# Mutating a nanobody against a helix-turn-helix protein

The target is a helix-turn-helix domain-containing protein from Actinomycetes.

Target sequence: MAITTSNTESPLSQGALLTPGEVAVLFRVDPKTVTRWAQAGKLSAVRTLGGHRRFHEAEVRQLLQGVPQQRVGE

Starting nanobody sequence: QLQLVESGGGLVQAGGSMRLSCAASGFTDIIIIGWHRQAPGKQRELVAKIIGGDTYYDDSVKGRFTISRDNTKNTVYLQMNSLKVEDTAVYYCAALPDDPDSLTWYWGQGTQVTVSS

This is the structural model for those sequences.
């Protein structure tokens, strides 16, 4: 099936992925900062077949809203 | 070291106004600074934030609350007008510093706001 009738609303994946540059725009930081966060494990990343980092939009938006530190067990 | 201290909470009648202050010390650069609140039995929720000079408000407080920042005093404010009983909560100041080696939110101890009918 090629293009169907009202293609203006193709559903984006619920696991939408962002580039490091797109994440940097959302946080208003340098893209290198985003890469360093990913390298330090502070932001989860997946990789494309070409090895490029991608970030889950849902996680990024939760971080942008601030997650209060929950009471920890210890 | 890095510290956020809230003040200004207390008891206020519905329809009234109150201003919260948050003094930030030790921060050099901040990505996001703002206010969250937690009502009894509920999850902590974002109320308002400043990011890159832009302000953002939760829909439940738009038009009633105003966030502002005084860079000369390193202080952020939340002006709360037309208060409702539903605004009763502990209000927390929160900040995300601009630190390439850390992605960590810092929180104050909170200040109680109680709106009586």
């Amino acid at each position: 099936m090629a293009i169907t009738t009202s293609n203006t609303e193709s559903p984006l994946s619920q696991g939408a992925l962002l580039t490091p540059g797109e994440v940097a725009v959302l946080f208003r930081v340098d893209p290198k900062t985003v890469t360093r966060w990913a390298q330090a494990g502070k932001l989860s990343a997946v990789r494309t077949l070409g090895g490029h980092r991608r970030f889950h939009e849902a996680e990024v938006r939760q971080l942008l809203q601030g997650v209060p530190q929950q009471r920890v067990g210890e | 070291q890095l510290q956020l201290v809230e003040s200004g909470g207390g008891l206020v009648q519905a329809g009234g106004s109150m201003r919260l202050s948050c003094a930030a010390s030790g921060f050099t650069d901040i990505i996001i600074i703002g206010w969250h609140r937690q009502a009894p039995g509920k999850q902590r929720e974002l109320v308002a934030k400043i990011i890159g000079g832009d302000t953002y408000y939760d829909d439940s407080v738009k038009g009633r609350f105003t966030i502002s920042r005084d860079n000369t005093k390193n202080t952020v404010y939340l002006q709360m007008n037309s208060l409702k009983v539903e605004d009763t909560a502990v209000y927390y100041c929160a900040a995300l510093p601009d630190d390439p080696d850390s992605l960590t939110w810092y929180w104050g101890q909170g200040t109680q706001v109680t709106v009586s009918s």

All structures and binding changes described here come from a computational model that assesses predicted interfaces, and none is measured.

1. The first variant carries T55→L, and its predicted binding is about equivalent to that of the parent sequence, here the starting nanobody. Position 55 lies in the binder's CDR2, where neither threonine nor leucine keeps hold of the target. Elsewhere, binder P100 picks up a contact with target T33, and binder L103 with target L43, but these bring no clear benefit. T55 stays.

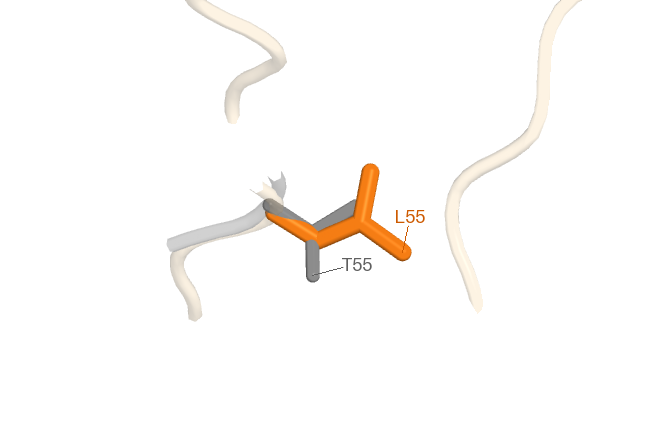
Close-up of T55→L, with the old side chain in gray and the new one in orange; target residues, otherwise blue, are too distant to appear. The close-ups each come from a single predicted structure, whose polar contacts are dashed; a bond that most other predictions lack is treated as absent in the text.

2. Given T104→V, the variant is expected to roughly equal the parent sequence in binding the target. This CDR3 mutation trades a hydroxyl for a methyl group while preserving the branched shape. Neither residue engages the target consistently, so the added hydrophobicity probably has nothing to work on, and the mutation is dropped.

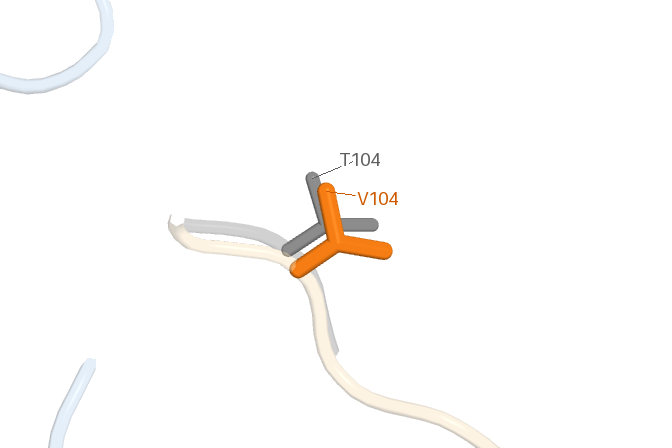
The T104→V site, with no target residue near enough to draw.

3. A change is made to the binder's CDR2, I51→W, and the predicted outcome is a decline in binding. The isoleucine rests against target F27 and R28. Tryptophan keeps the R28 contact and adds a hydrogen bond to the backbone of target L26, but loses F27, while binder W107 gains a contact with target G66. The large, rigid ring may fit this spot less well than a compact aliphatic side chain. I51 is retained.

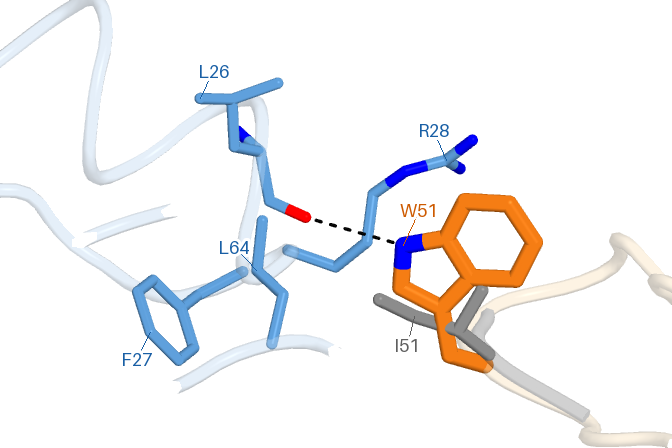
I51→W beside target L26, F27, R28 and L64.

4. Should T28→A be made in the binder, recognition of the target is predicted to continue much as before. This CDR1 position has no lasting contact with either side chain in place, which probably explains why trimming it matters little. A contact appears between binder L103 and target L43, but the parent sequence stays as it is.

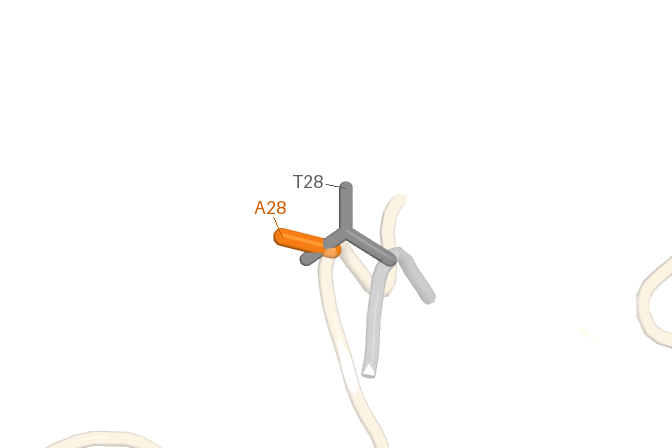
The binder's T28→A site, with no target residue in drawing range.

5. The sequence containing D99→T binds the target far more tightly in the model. The backbone hydrogen bond at this CDR3 position switches from target W37 to target K42, and the surrounding contacts shift too. Binder D98 now hydrogen-bonds to W37, binder L96 meets target L63, and binder I32 meets target F27. In exchange, target R36 loses its contact with binder P100 and its salt bridge with binder D101, and binder S102 gives up a backbone hydrogen bond to W37. The gain probably comes from the loop settling into a better arrangement as a whole, even at the cost of a salt bridge. This variant becomes the parent sequence.

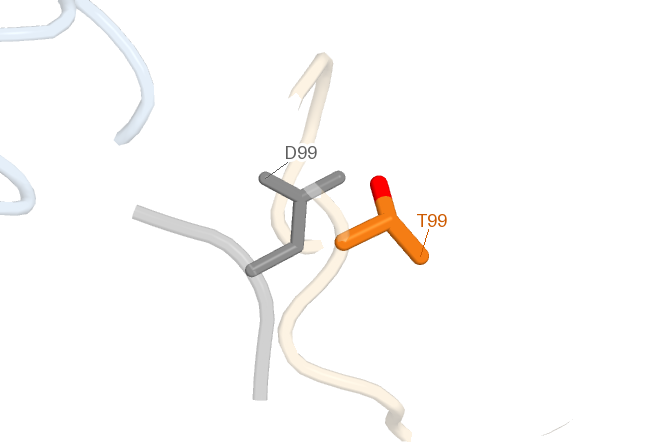
D99→T, with the old binder laid onto the new pose and no target residue close enough to show.

6. Set against the new parent sequence, I51→W comes out worse in predicted binding. Tryptophan again hydrogen-bonds to the backbone of target L26, and this time it keeps both of the isoleucine's partners, target F27 and R28. Losing F27 therefore cannot explain both results. An awkward fit for the bulkier side chain remains plausible, and the mutation is left out.

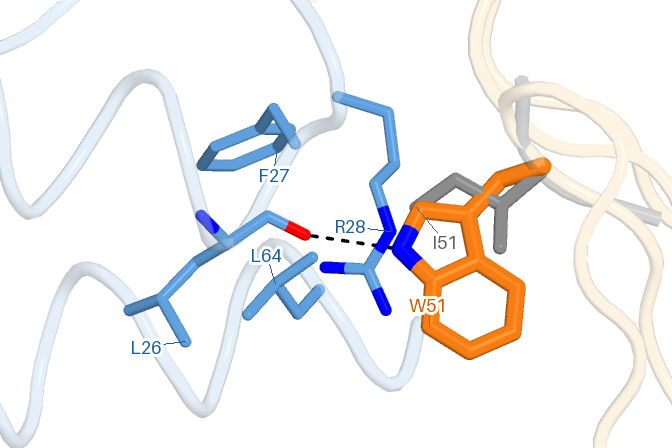
I51→W in the D99→T background, with target L26, F27, R28 and L64.

7. Given L103→I, the variant is expected to fall far short of the parent sequence in binding. The leucine, in CDR3, lies against target W37 and L63, both in helices. With isoleucine, the model cannot place the binder reliably, so there are no new contacts to read. The two side chains are the same size, which suggests that shape matters: branching next to the backbone may spoil the fit or the loop's conformation. L103 stays.

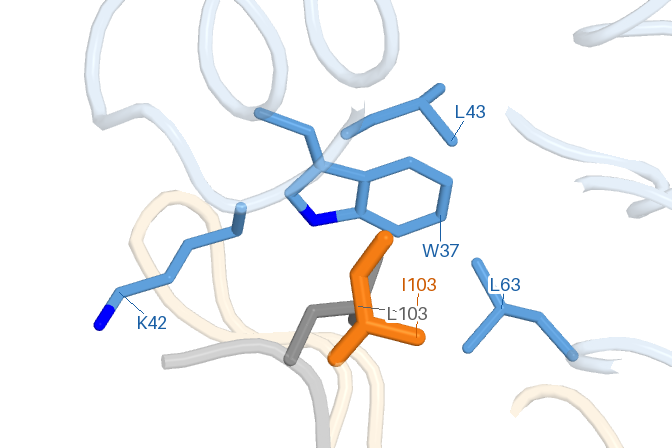
L103→I among target W37, K42, L43 and L63.

8. The binder receives I31→E in CDR1, and the computed result is a steep decline in binding. In the parent sequence, I31 nestles against the aromatic rings of target F27 and W37, whereas the glutamate variant yields no trustworthy arrangement of the complex. Burying a negative charge on this hydrophobic surface is probably costly, since it must shed water to sit there. The isoleucine is kept.

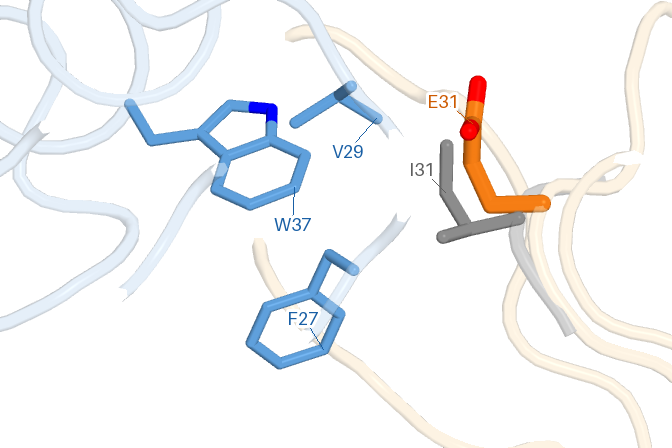
I31→E laid onto the earlier design's pose, with target F27, V29 and W37.

9. Should D98→E be made, recognition of the target is predicted to deteriorate. This CDR3 aspartate leans on target W37, hydrogen-bonds to it and forms a salt bridge with target K42. Glutamate does all the same things, so the contacts alone do not explain the decline. Its extra methylene may make that geometry harder to hold, and the mutation is dropped.

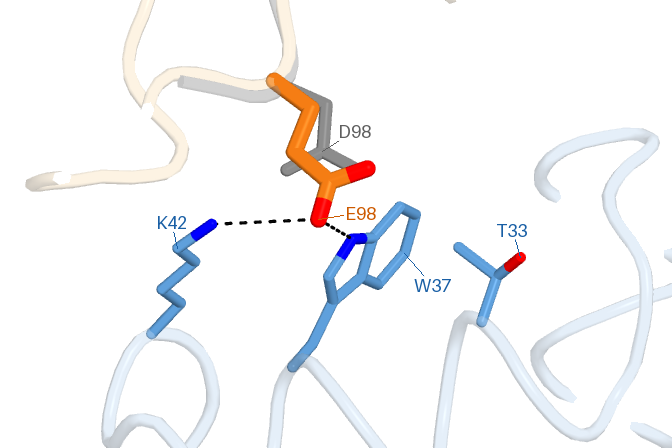
D98→E next to target T33, W37 and K42.

10. The sequence containing D98→Y is modelled as binding far more loosely. Tyrosine abandons the aspartate's interactions with target W37 and K42, lying instead against target V29 and T33 and hydrogen-bonding to T33. Binder L96 also loses target L63, and binder T99 loses its backbone hydrogen bond to K42. Together with the glutamate result, this suggests that the site favors both a negative charge and a short reach. D98 remains.

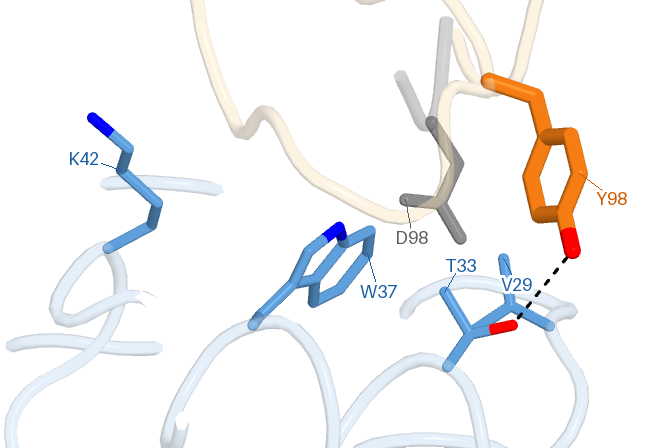
D98→Y with target V29, T33, W37 and K42.

11. Compared with the parent sequence, S102→E is about equivalent in predicted binding. The CDR3 serine only grazes target K42, and glutamate brushes both K42 and target R71, while binder W107 gains a contact with target V67. The opposite charges form no salt bridge, and such loose proximity seems to be worth little. The mutation is not carried forward.

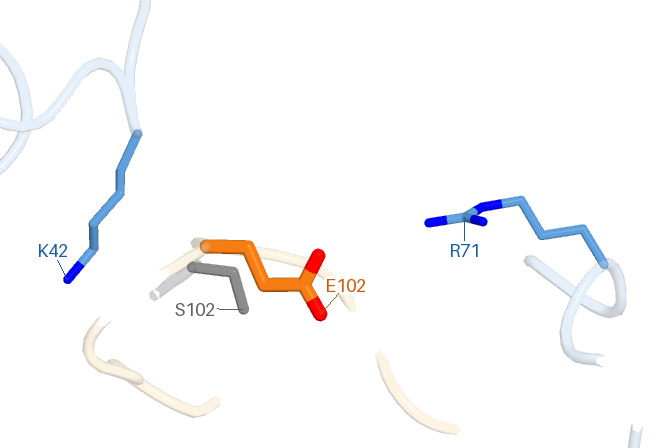
S102→E near target K42 and R71.

12. Given P100→W, the variant is expected to bind about as well as the parent sequence. Proline and tryptophan alike make only glancing contact with target K42. This part of CDR3 apparently has room for a large ring but offers it little surface to cover, so P100 stays.

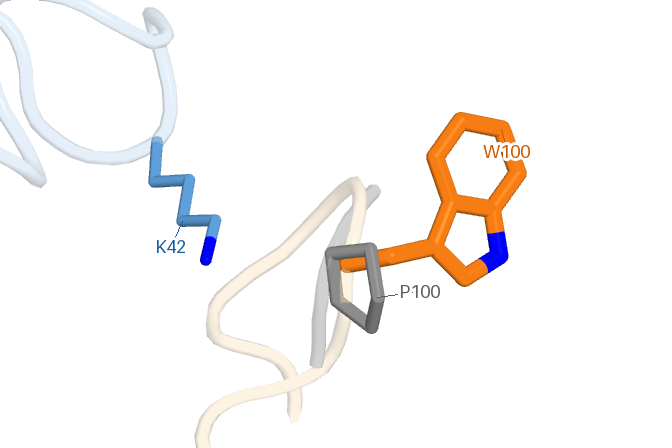
P100→W alongside target K42.

13. A change is made in CDR2, G52→I, and the outcome is a large drop in predicted binding. Glycine only skims target R28, whereas isoleucine presses against it, and the contact between binder W107 and target P68 disappears. The added bulk may nudge the binder out of position, or the loop may need backbone angles that glycine adopts more easily. G52 is retained.

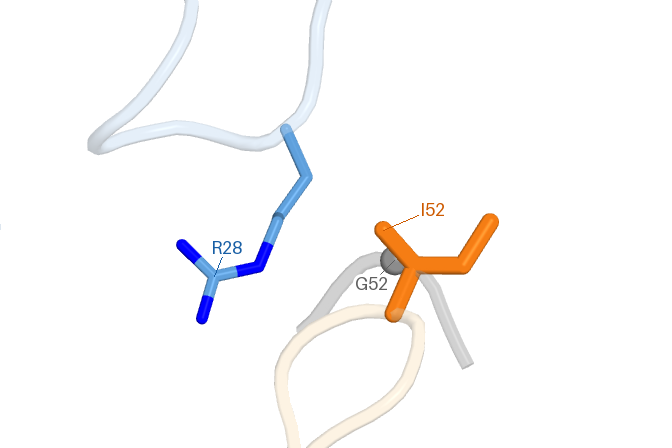
G52→I beside target R28.

14. Should W105→N be made, recognition of the target is expected to deteriorate sharply. Both residues at this CDR3 position hydrogen-bond to the backbone of target L63 and sit against target G66, so the partners give no explanation. One reasonable inference is that the broad indole ring buries surface, or braces the loop, in a way that a small polar amide cannot. The tryptophan stays.

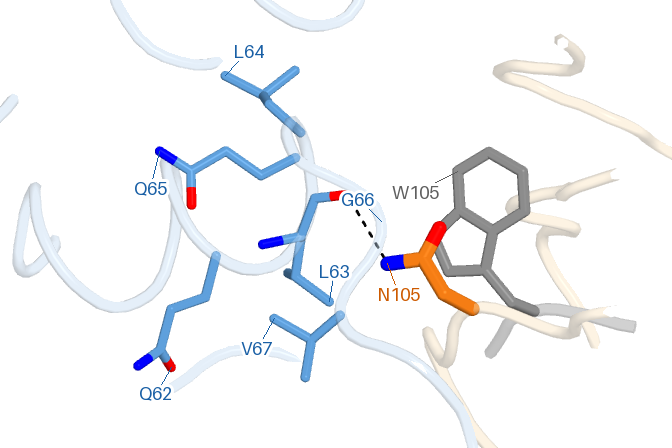
W105→N along the target stretch from Q62 to V67.

15. The sequence containing P97→A is predicted to bind the target more tightly. Neither residue at this CDR3 position holds a persistent contact, and the only change elsewhere is that binder I32 loses target F27, so the contacts do not account for the gain. Removing the proline ring may let the backbone relax between L96 and D98, both of which engage the target. This variant becomes the parent sequence.

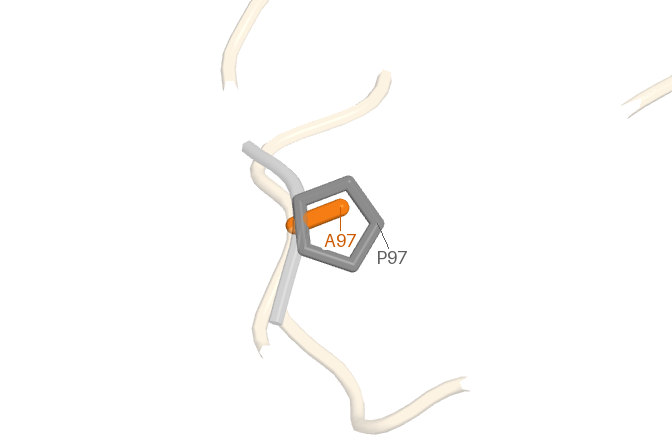
The P97→A site, with no target residue near enough to appear.

16. Against the updated parent sequence, T28→A in the binder gives about equivalent predicted binding. As before, neither threonine nor alanine at this CDR1 site stays in touch with the target, and the mutation is not kept.

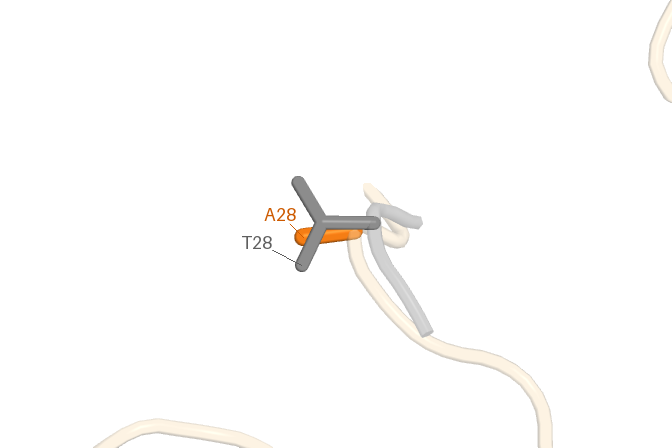
The binder's T28→A in the P97→A/D99→T background, with no target residue close enough to draw.

The best design overall carries P97→A/D99→T. Its predicted binding is far better than that of the starting nanobody, and its interface is modelled with confidence.

Final nanobody sequence: QLQLVESGGGLVQAGGSMRLSCAASGFTDIIIIGWHRQAPGKQRELVAKIIGGDTYYDDSVKGRFTISRDNTKNTVYLQMNSLKVEDTAVYYCAALADTPDSLTWYWGQGTQVTVSS

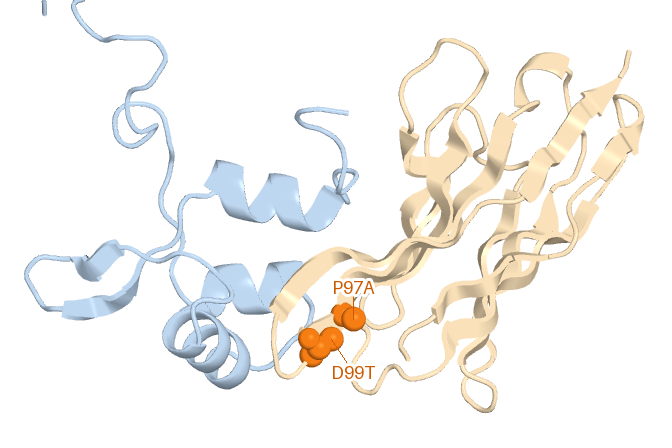
The whole final complex, with the target in pale blue, the binder in pale orange and the side chains that differ from the start as orange spheres.

For this target, the predictions favor well-fitted hydrophobic side chains over its F27, W37 and L63. The binder supplies I31, I51, L96 and L103, while its large aromatic W105 hydrogen-bonds to the backbone of target L63 and covers G66. Polar contacts complete the interface: a short acidic residue at binder position 98 engages target W37 and K42, and binder D54 and Y56 hold target R28. Framework residues R44 and W107 lie against target P68, although these, like D54, Y56 and L96, are untested by mutation.

Within the binder's loops, the model prefers threonine at 99, alanine at 97 and glycine at 52, probably for the conformations they allow. It disfavors a negative charge at 31, extra bulk at 51 or 52, longer side chains at 98, isoleucine at 103 and a small polar residue at 105. The mutations tried at binder positions 28, 55, 100, 102 and 104 make little difference. Overall, the predictions favor preserving the side chains that carry the interface and adjusting the CDR3 residues next to them.